# Reading an antibody interface, mutation by mutation

The target, a DUF1828 domain-containing protein from Acetobacter: MTCPLHLFANEVAKVTPVHPTPAGYAFHFDTTADPSDETEIHLTFKNGAPSFQDDGLLWADLQAMSPEGASLAPSDIPSIKAIMAENGISFDGCFSTSARNPEHAVAQAAAFQTALRCIRAIQRNALHS

The starting antibody Fv: VH: QVQLVQSGAEVKKPGESVKVSCKASGYTFTRSVIHWVRQAPGQGLEWMGWIFIRKDKTQYNEKFKGRVTITADKSTSTAYMELSSLRSEDTAVYYCARQKGPLFYWGQGTTVTVSS VL: DIQMTQSPSSLSASVGDRVTITCKASQNIYDMLAWYQQKPGKAPKLLISSASDLASGVPSRFSGSGSGTDFTLTISSLQPEDFATYFCQQGLTGPWTFGQGTKVEIK

Computed backbone of the complex, before any changes:
């Protein structure tokens, strides 16, 4: 059974502004300690089910942040996949996670954002070595 | 729904410049990476460069450094690629492509013919 | 730069044949490989992402396999609309690179 996206969006709207998109809704939680951790979260259908996803922007950011234009090393991939497995995240060009229950939408979106920050931190750590 | 529509074919002489446009629709333009890739007749695909529109950052293939400029106009959701000092070997189909993760989603292509 | 080497460069086949195309990366790209189909005068069309995931609307006769450096595209039973050029593309890091292409021709 597929829940309507607006039920998830209504719960998120209680804590942050939500705006419509052609494929559903988008939002971001307002503040981070690091301005470069900006992440807009998209709420869309994926394979017929509601999902939170990043619209491919994290992957693009990872590739754009290197001093030499390509930031992601092949050695970073196992670490990214480990974070994905630990947090129920899949990747098909976008990072995504299933949105299971509107009552938990805020908590699921927050956990998803935290996992994306962990993925981004892999690149930051690699640059410091 | 996502569409990349490119400008029409161009015929140029050696030494001239060409500027190809790529108008995007069906997604948030400023959150995208746009690549430019060309294909000479009977040849493979050659990456020319990209622009990360949200961060206003570009990177170019070293082969074209100094001859290629990639820009974007956020108000019209249009990316541009300009190639200067054209040579006959620049005859190719030029594609723009939206990056979504590791994948490319392509415009229809713009044929540029450079002949003396 | 990551070099992508396809083989064969061309092949002739008949409708109903099983066709296999290989792509080799010069370094580990994990599963970050896409396959594209290109017909004359048209833009490349995505067939396979992440080495093995069929794109939406792509017939099940197309399949992809491999990881690391060695990848394969298979067409289990060639159809008339499958005569085209096929490219692999590494999606790991810039500069973005493509295989030289494999032209599949009717015999």
């Amino acid at each position: 059974m597929t829940c309507p996206l607006h039920l998830f969006a209504n719960e998120v709207a209680k804590v942050t502004p939500v705006h419509p998109t052609p494929a559903g809704y988008a939002f971001h939680f307002d503040t981070t300690a690091d301005p470069s951790d900006e992440t807009e979260i998209h709420l869309t259908f994926k394979n017929g089910a509601p999902s939170f996803q990043d619209d491919g922007l994290l992957w693009a950011d990872l590739q754009a942040m290197s001093p030499e234009g390509a930031s992601l090393a092949p050695s970073d991939i196992p670490s990214i996949k480990a974070i994905m497995a630990e947090n129920g995240i899949s990747f098909d060009g976008c990072f995504s996670t299933s949105a299971r229950n509107p009552e938990h939408a805020v908590a699921q979106a927050a956990a998803f954002q935290t996992a994306l920050r962990c993925i981004r931190a892999i690149q930051r750590n690699a640059l410091h070595s | 729904q996502v569409q990349l529509v490119q400008s029409g074919a161009e015929v140029k002489k050696p030494g001239e410049s060409v500027k190809v446009s790529c108008k995007a629709s069906g997604y948030t333009f400023t959150r995208s990476v746009i690549h430019w890739v060309r294909q000479a007749p009977g040849q493979g695909l050659e990456w020319m460069g990209w622009i990360f529109i949200r961060k206003d950052k570009t990177q170019y293939n070293e082969k074209f450094k100094g001859r290629v400029t990639i820009t974007a106009d956020k108000s019209t959701s249009t990316a541009y690629m300009e190639l200067s000092s054209l040579r006959s070997e620049d005859t190719a189909v030029y594609y723009c492509a939206r990056q979504k993760g590791p994948l490319f989603y392509w415009g229809q292509g713009t044929t540029v013919t450079v002949s003396s | 730069d990551i070099q992508m080497t396809q083989s064969p460069s061309s092949l002739s086949a008949s409708v109903g044949d099983r066709v296999t195309i290989t792509c080799k990366a010069s370094q580990n790209i994990y599963d970050m490989l896409a396959w594209y189909q290109q017909k004359p005068g048209k833009a490349p069309k995505l067939l396979i992402s992440s080495a093995s995931d069929l794109a939406s609307g792509v017939p099940s006769r197309f399949s992809g396999s491999g990881s690391g450096t060695d990848f394969t595209l298979t067409i289990s039973s060639l159809q008339p609309e499958d005569f085209a050029t096929y490219f692999c593309q590494q999606g790991l890091t810039g500069p973005w690179t493509f295989g030289q292409g494999t032209k599949v021709e009717i015999k």

The site centres on a target helix bearing Leu57, Trp59, Ala60, Asp61, Gln63 and Ala64. Around it lie acidic Glu38, Glu40 and Asp55, a loop from Phe91 to Cys94, and a nonpolar patch at Pro74 and Ile77.

All structures and binding changes here come from computation, and no measurement confirms them. Numbering is sequential along each chain, rather than by an antibody scheme. Each round mutates the template, the best design so far.

## Round 1

Q: Heavy-chain Pro102, in CDR-H3, rests against target Phe91. Does P102S represent a predicted improvement in binding?

A: No; it is neither better nor worse, and the template stays. Serine only grazes target Trp59 and Gly93, so the proline's packing seems dispensable here.

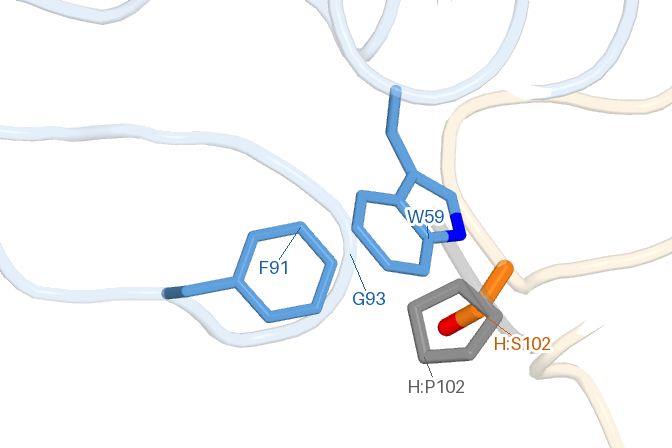
Heavy-chain P102S near target Trp59, Phe91 and Gly93, with the old side chain gray, the new one orange and target residues blue. In every panel, a dashed line is a polar contact in that particular model; some don't hold up in repeat predictions, and the text doesn't count them.

## Round 2

Q: Heavy-chain Phe52 lies across target Leu57, Ala60, Asp61 and Ala64, while heavy-chain Lys100 brushes target Asp55 and Gly93. Does F52Y+K100R improve predicted binding?

A: Yes, and it becomes the template. Tyr52 hydrogen-bonds to target Asp61, and Arg100 packs against target Gly93 and Cys94. Either could help, but the pose also shifts, so neither takes the credit alone.

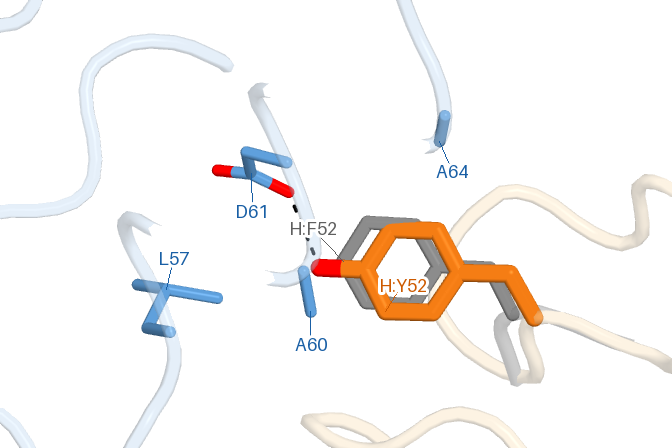
Heavy-chain F52Y beside target Leu57, Ala60, Asp61 and Ala64.

## Round 3

Q: Heavy-chain Gly101 skims target Trp59, Phe91 and Gly93, and heavy-chain Pro102 now leans on Trp59. Is the modelled binder improved by G101L+P102E?

A: It appears not; predicted binding worsens sharply, and the pair is dropped. No reliable pose emerges. Leucine may not fit where glycine sat, or glutamate may be repelled by the acidic surroundings.

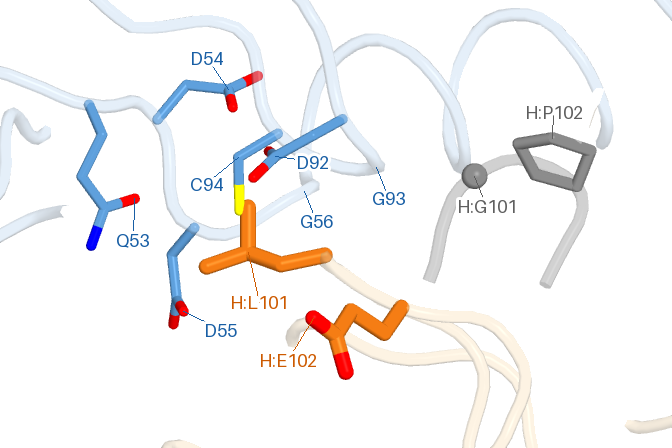
Heavy-chain G101L+P102E laid onto the template's pose, near target Gln53 to Gly56 and Asp92 to Cys94.

## Round 4

Q: Heavy-chain Lys55, in CDR-H2, hardly reaches target Ser36 and Asp61. Is K55R expected to impair binding?

A: No, it improves predicted binding and joins the template. Arg55 forms salt bridges with target Glu38 and Asp61 and packs against Ala64. Its broad guanidinium group probably spans the acids better, outweighing the like charge of nearby target Arg120.

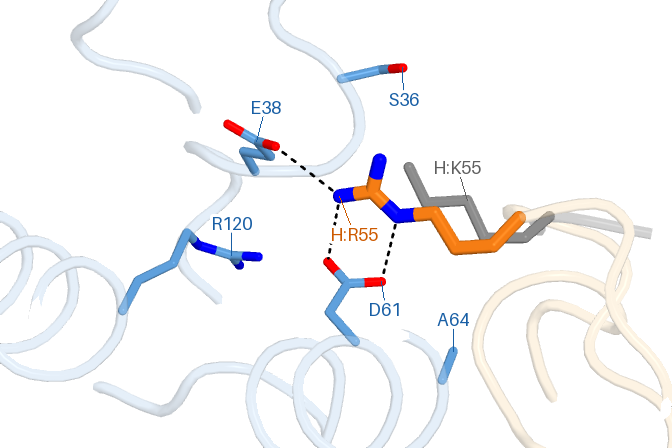
Heavy-chain K55R among target Ser36, Glu38, Asp61, Ala64 and Arg120.

## Round 5

Q: Heavy-chain Lys57 hydrogen-bonds to the backbone of target Ala64, and heavy-chain Arg98 lightly touches target Asp55. Does K57L+R98Y represent a predicted improvement?

A: No, a regression, so the template stands. Leu57 cannot make the side-chain hydrogen bond, and Tyr98 finds no lasting contact. Removing two positive charges facing an acidic site may also hurt.

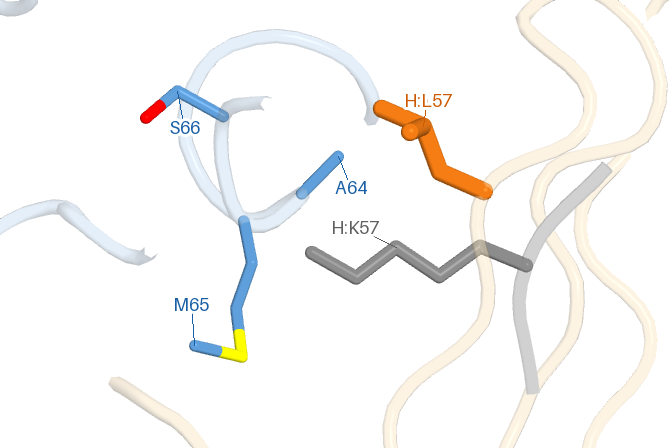
Heavy-chain K57L near target Ala64, Met65 and Ser66.

## Round 6

Q: Light-chain Ala55, in CDR-L2, has no consistent target contact. Does A55R improve predicted binding?

A: No, it is roughly neutral and is not kept. The arginine just brushes target Asp92, suggesting that added charge does little without a close partner.

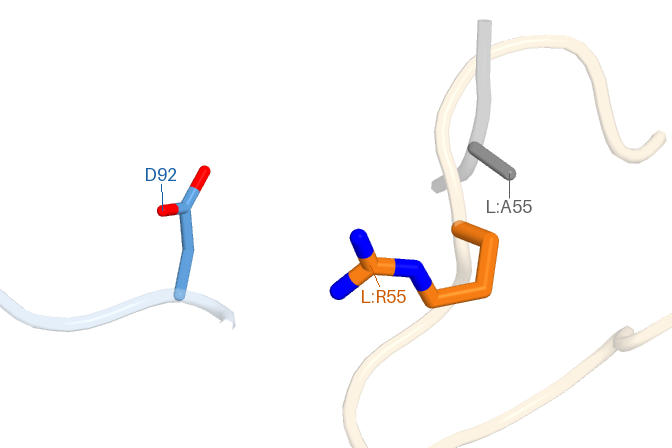
Light-chain A55R near target Asp92.

## Round 7

Q: Light-chain Tyr30, in CDR-L1, sits against target Ile77. Is the modelled binder improved by Y30E?

A: It appears not; predicted binding holds level, and tyrosine stays. Glu30 lies along target Pro74, Ile77 and Pro78, so this patch apparently does not require an aromatic ring.

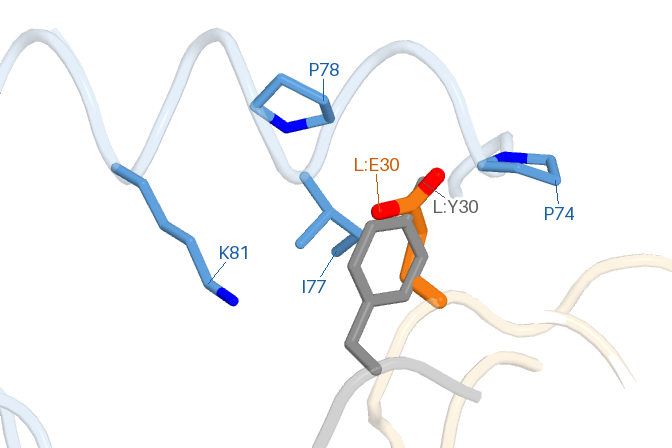
Light-chain Y30E beside target Pro74, Ile77, Pro78 and Lys81.

## Round 8

Q: Heavy-chain Tyr52 covers target Ala60, Asp61 and Ala64 and hydrogen-bonds to Asp61. Is Y52M expected to impair binding?

A: Yes, predicted binding is impaired, and tyrosine remains. Methionine covers the same residues without the hydrogen bond. This single mutation suggests that the hydroxyl, the rigid ring or both matter.

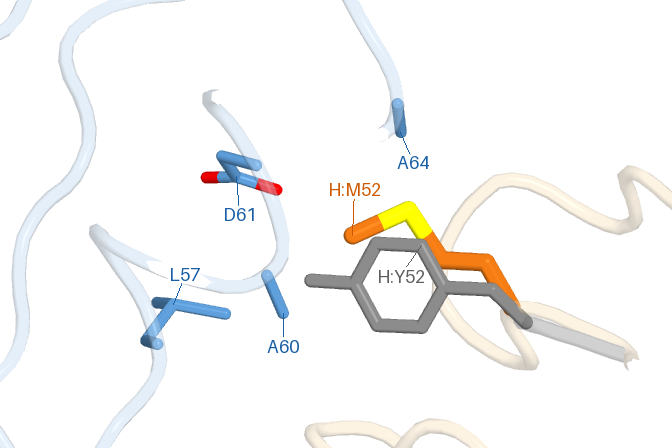
Heavy-chain Y52M against target Leu57, Ala60, Asp61 and Ala64.

## Round 9

Q: Heavy-chain Val33 grazes target Ala60 and Gln63, light-chain Met32 meets target Trp59, and light-chain Asp53 has no regular partner. Does heavy-chain V33M + light-chain M32Y+D53N represent a predicted improvement?

A: Yes, an improvement, and all three enter the template. Met33 packs against target Ala60, Gln63 and Ala64, and Tyr32 against target Trp59, Ile77, Lys81 and Phe91. Asn53 sheds a negative charge near target Asp92. Fuller packing is a plausible cause, though the contributions cannot be separated.

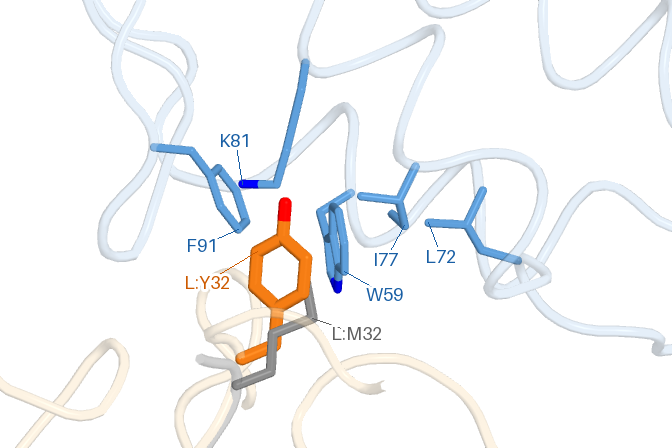
Light-chain M32Y among target Trp59, Leu72, Ile77, Lys81 and Phe91.

## Round 10

Q: Light-chain Asp31 forms a salt bridge with target Lys81. Does D31E improve predicted binding?

A: No, it is about even, and aspartate stays. Glutamate makes the same bridge, so either length seems to serve.

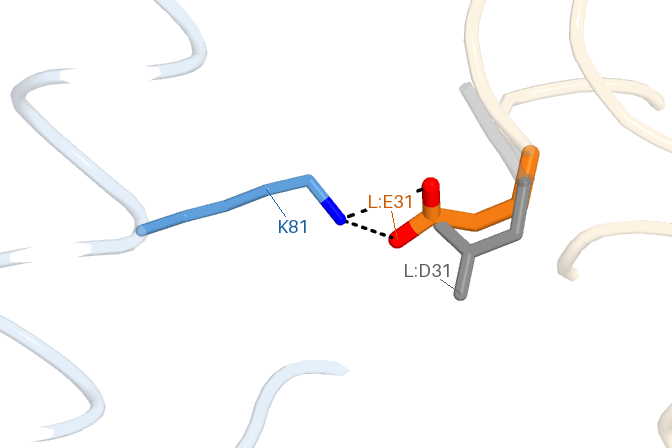
Light-chain D31E facing target Lys81.

## Round 11

Q: Heavy-chain Tyr52 hydrogen-bonds to target Asp61, heavy-chain Arg54 salt-bridges that acid and touches target Leu57, and heavy-chain Pro102 meets target Phe91. Is the modelled binder improved by Y52R+R54N+P102I?

A: It appears not; predicted binding worsens, and all three are discarded. Arg52 bridges to target Asp61 but leaves Ala60 and Ala64. Asn54 trades its salt bridge for a hydrogen bond to target Glu38, while Ile102 contacts target Trp59 and Phe91. Weaker coverage of the helix may be responsible.

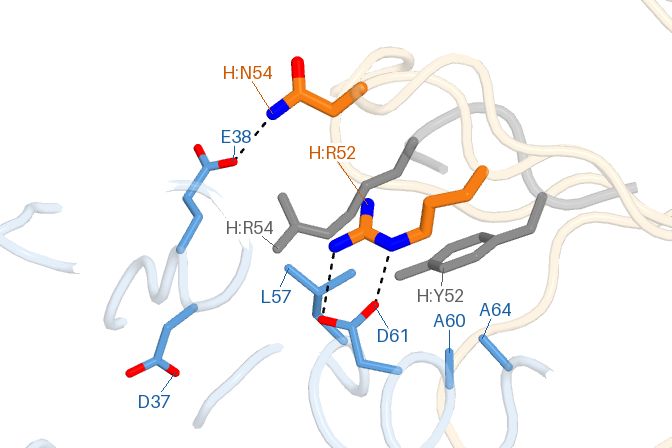
Heavy-chain Y52R+R54N near target Asp37, Glu38, Leu57, Ala60, Asp61 and Ala64.

## Round 12

Q: Heavy-chain Arg31 salt-bridges target Glu40 and lies on Leu57. Light-chain Ser50 skims target Phe91 and Asp92, and light-chain Thr93 hydrogen-bonds to target Ser71. Is heavy-chain R31V + light-chain S50T+T93S expected to impair binding?

A: No; predicted binding is left intact, and the template is unchanged. Val31 retains target Leu57, Thr50 has no stable contact, and Ser93 rests on target Ala70. The lost salt bridge seems expendable, unless the other mutations compensate.

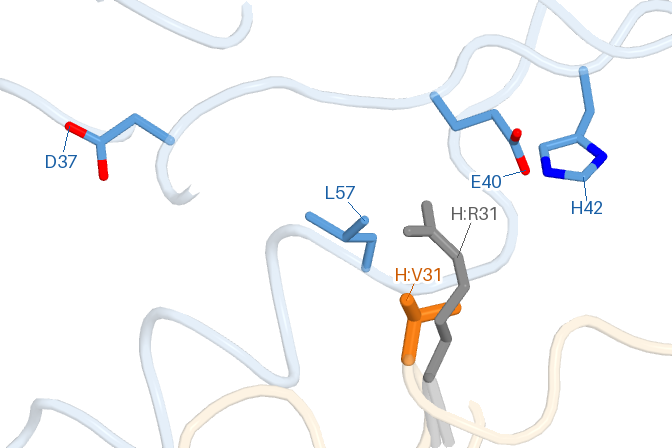
Heavy-chain R31V near target Asp37, Glu40, His42 and Leu57.

## Round 13

Q: Heavy-chain Tyr52 and Arg55 both engage target Asp61, and Arg55 also pairs with target Glu38. Does Y52F+R55T represent a predicted improvement?

A: No, a regression, and the pair is set aside. Phe52 still covers the target helix but lacks the hydroxyl, and Thr55 falls out of contact. Losing these polar links is the likely cost, consistent with rounds 4 and 8.

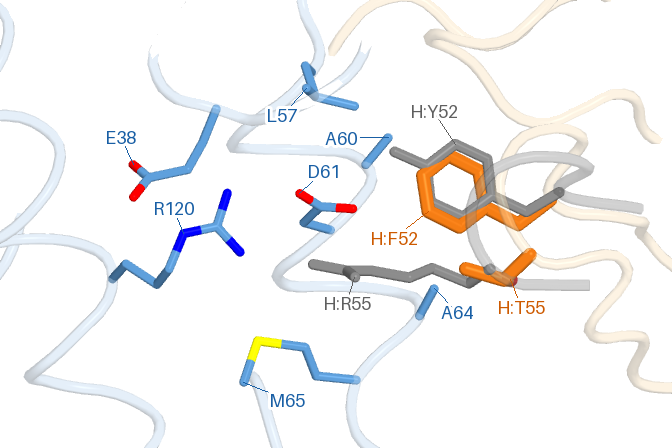
Heavy-chain Y52F+R55T near target Glu38, Leu57, Ala60, Asp61, Ala64, Met65 and Arg120.

## Round 14

Q: Heavy-chain Lys57 hydrogen-bonds to the target backbone at Ala64 and Ser66. Light-chain Tyr30 does so at target Pro74 and packs along Pro74, Ile77 and Pro78. Does heavy-chain K57H + light-chain Y30H improve predicted binding?

A: No, it makes it worse, and neither is kept. His30 reproduces the tyrosine's contacts, whereas His57 loses its backbone hydrogen bonds. Suspicion falls on position 57, as in round 5, though it is never mutated alone.

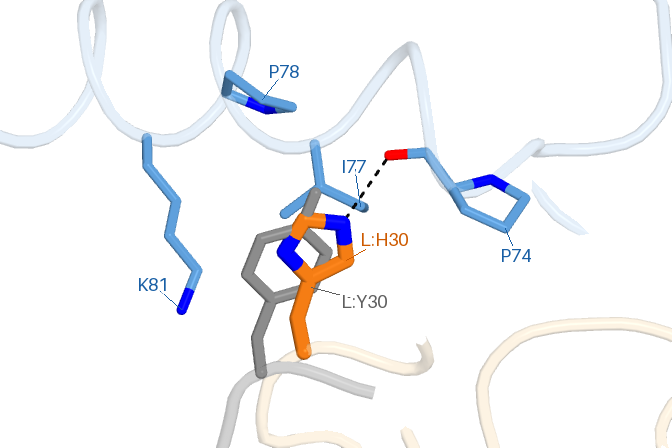
Light-chain Y30H beside target Pro74, Ile77, Pro78 and Lys81.

## Round 15

Q: Heavy-chain Leu103 only brushes target Asp92 and Gly93. Is the modelled binder improved by L103G?

A: It appears not; the prediction hardly moves, and leucine stays. Glycine loses touch with the target, suggesting that this side chain adds little here.

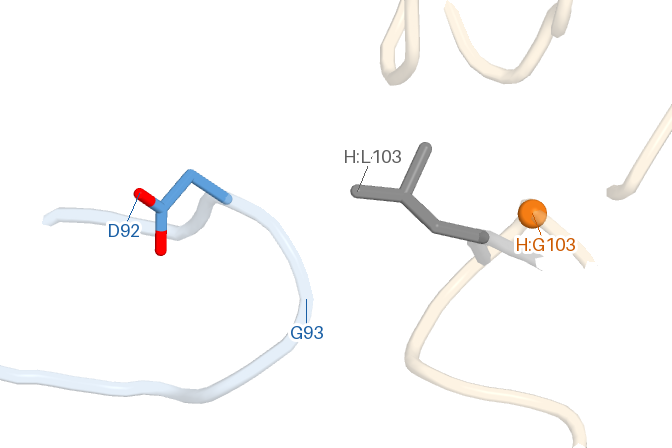
Heavy-chain L103G near target Asp92 and Gly93.

## Round 16

Q: Heavy-chain Arg31, in CDR-H1, pairs with target Glu40 and rests on Leu57. Is R31K expected to impair binding?

A: No, it improves predicted binding and is adopted. Lys31 keeps target Leu57 but loses the salt bridge. Meanwhile heavy-chain Thr28 hydrogen-bonds to target Glu40, heavy-chain Arg55 to the backbone of target Ser36, and heavy-chain Leu103 settles on target Gly93. The gain may come from these adjustments, since lysine's own contacts do not explain it.

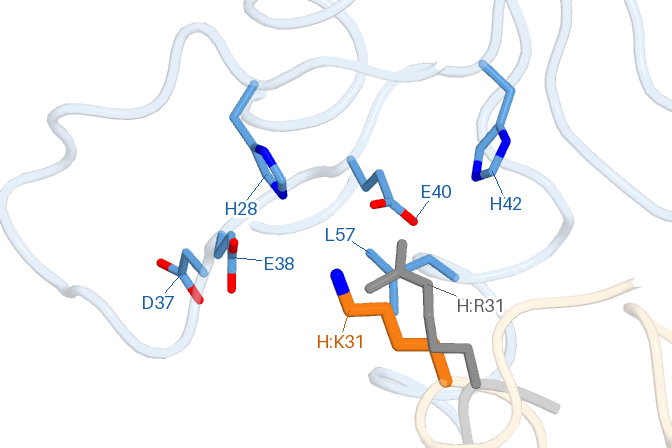
Heavy-chain R31K among target His28, Asp37, Glu38, Glu40, His42 and Leu57.

## The best design

The best design carries heavy-chain R31K+V33M+F52Y+K55R+K100R and light-chain M32Y+D53N. It is predicted to bind far better than the start, with a confidently modelled interface.

Its sequence: VH: QVQLVQSGAEVKKPGESVKVSCKASGYTFTKSMIHWVRQAPGQGLEWMGWIYIRRDKTQYNEKFKGRVTITADKSTSTAYMELSSLRSEDTAVYYCARQRGPLFYWGQGTTVTVSS VL: DIQMTQSPSSLSASVGDRVTITCKASQNIYDYLAWYQQKPGKAPKLLISSASNLASGVPSRFSGSGSGTDFTLTISSLQPEDFATYFCQQGLTGPWTFGQGTKVEIK

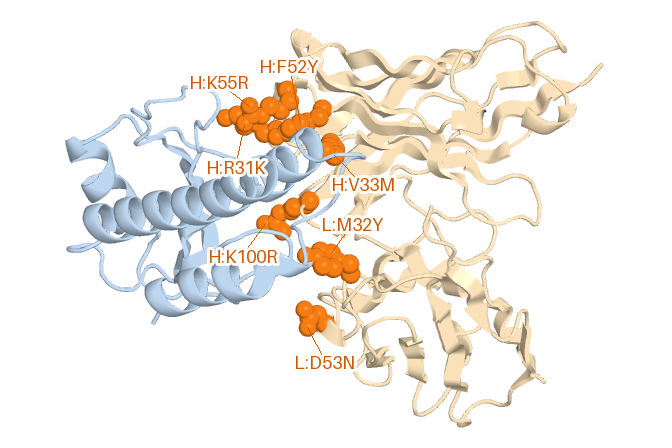
The whole final complex, target pale blue and binder pale orange, with side chains that differ from the start as orange spheres.

## What this target wants

The predictions favor a binder that covers the central helix and pairs with the surrounding acids. Heavy-chain 52 suits tyrosine, which both packs and hydrogen-bonds to target Asp61. Heavy-chain 55 favors arginine over lysine, working beside Arg54 at target Glu38 and Asp61. Heavy-chain Arg98 and Arg100 pair with target Asp55, and heavy-chain Lys57 offers a long donor to the target backbone.

Larger side chains at heavy-chain 33 and light-chain 32, methionine and tyrosine, appear to suit target Ala64 and Trp59 respectively, though they are tested only in combination. Heavy-chain 31 does best with lysine against target Leu57. Light-chain 30, 31 and 55 and heavy-chain 102 and 103 tolerate the single mutations tried, without gain.

The predictions argue against replacing heavy-chain Tyr52, stripping CDR-H2 of its basic residues and, most strongly, putting bulk and negative charge together at heavy-chain Gly101 and Pro102.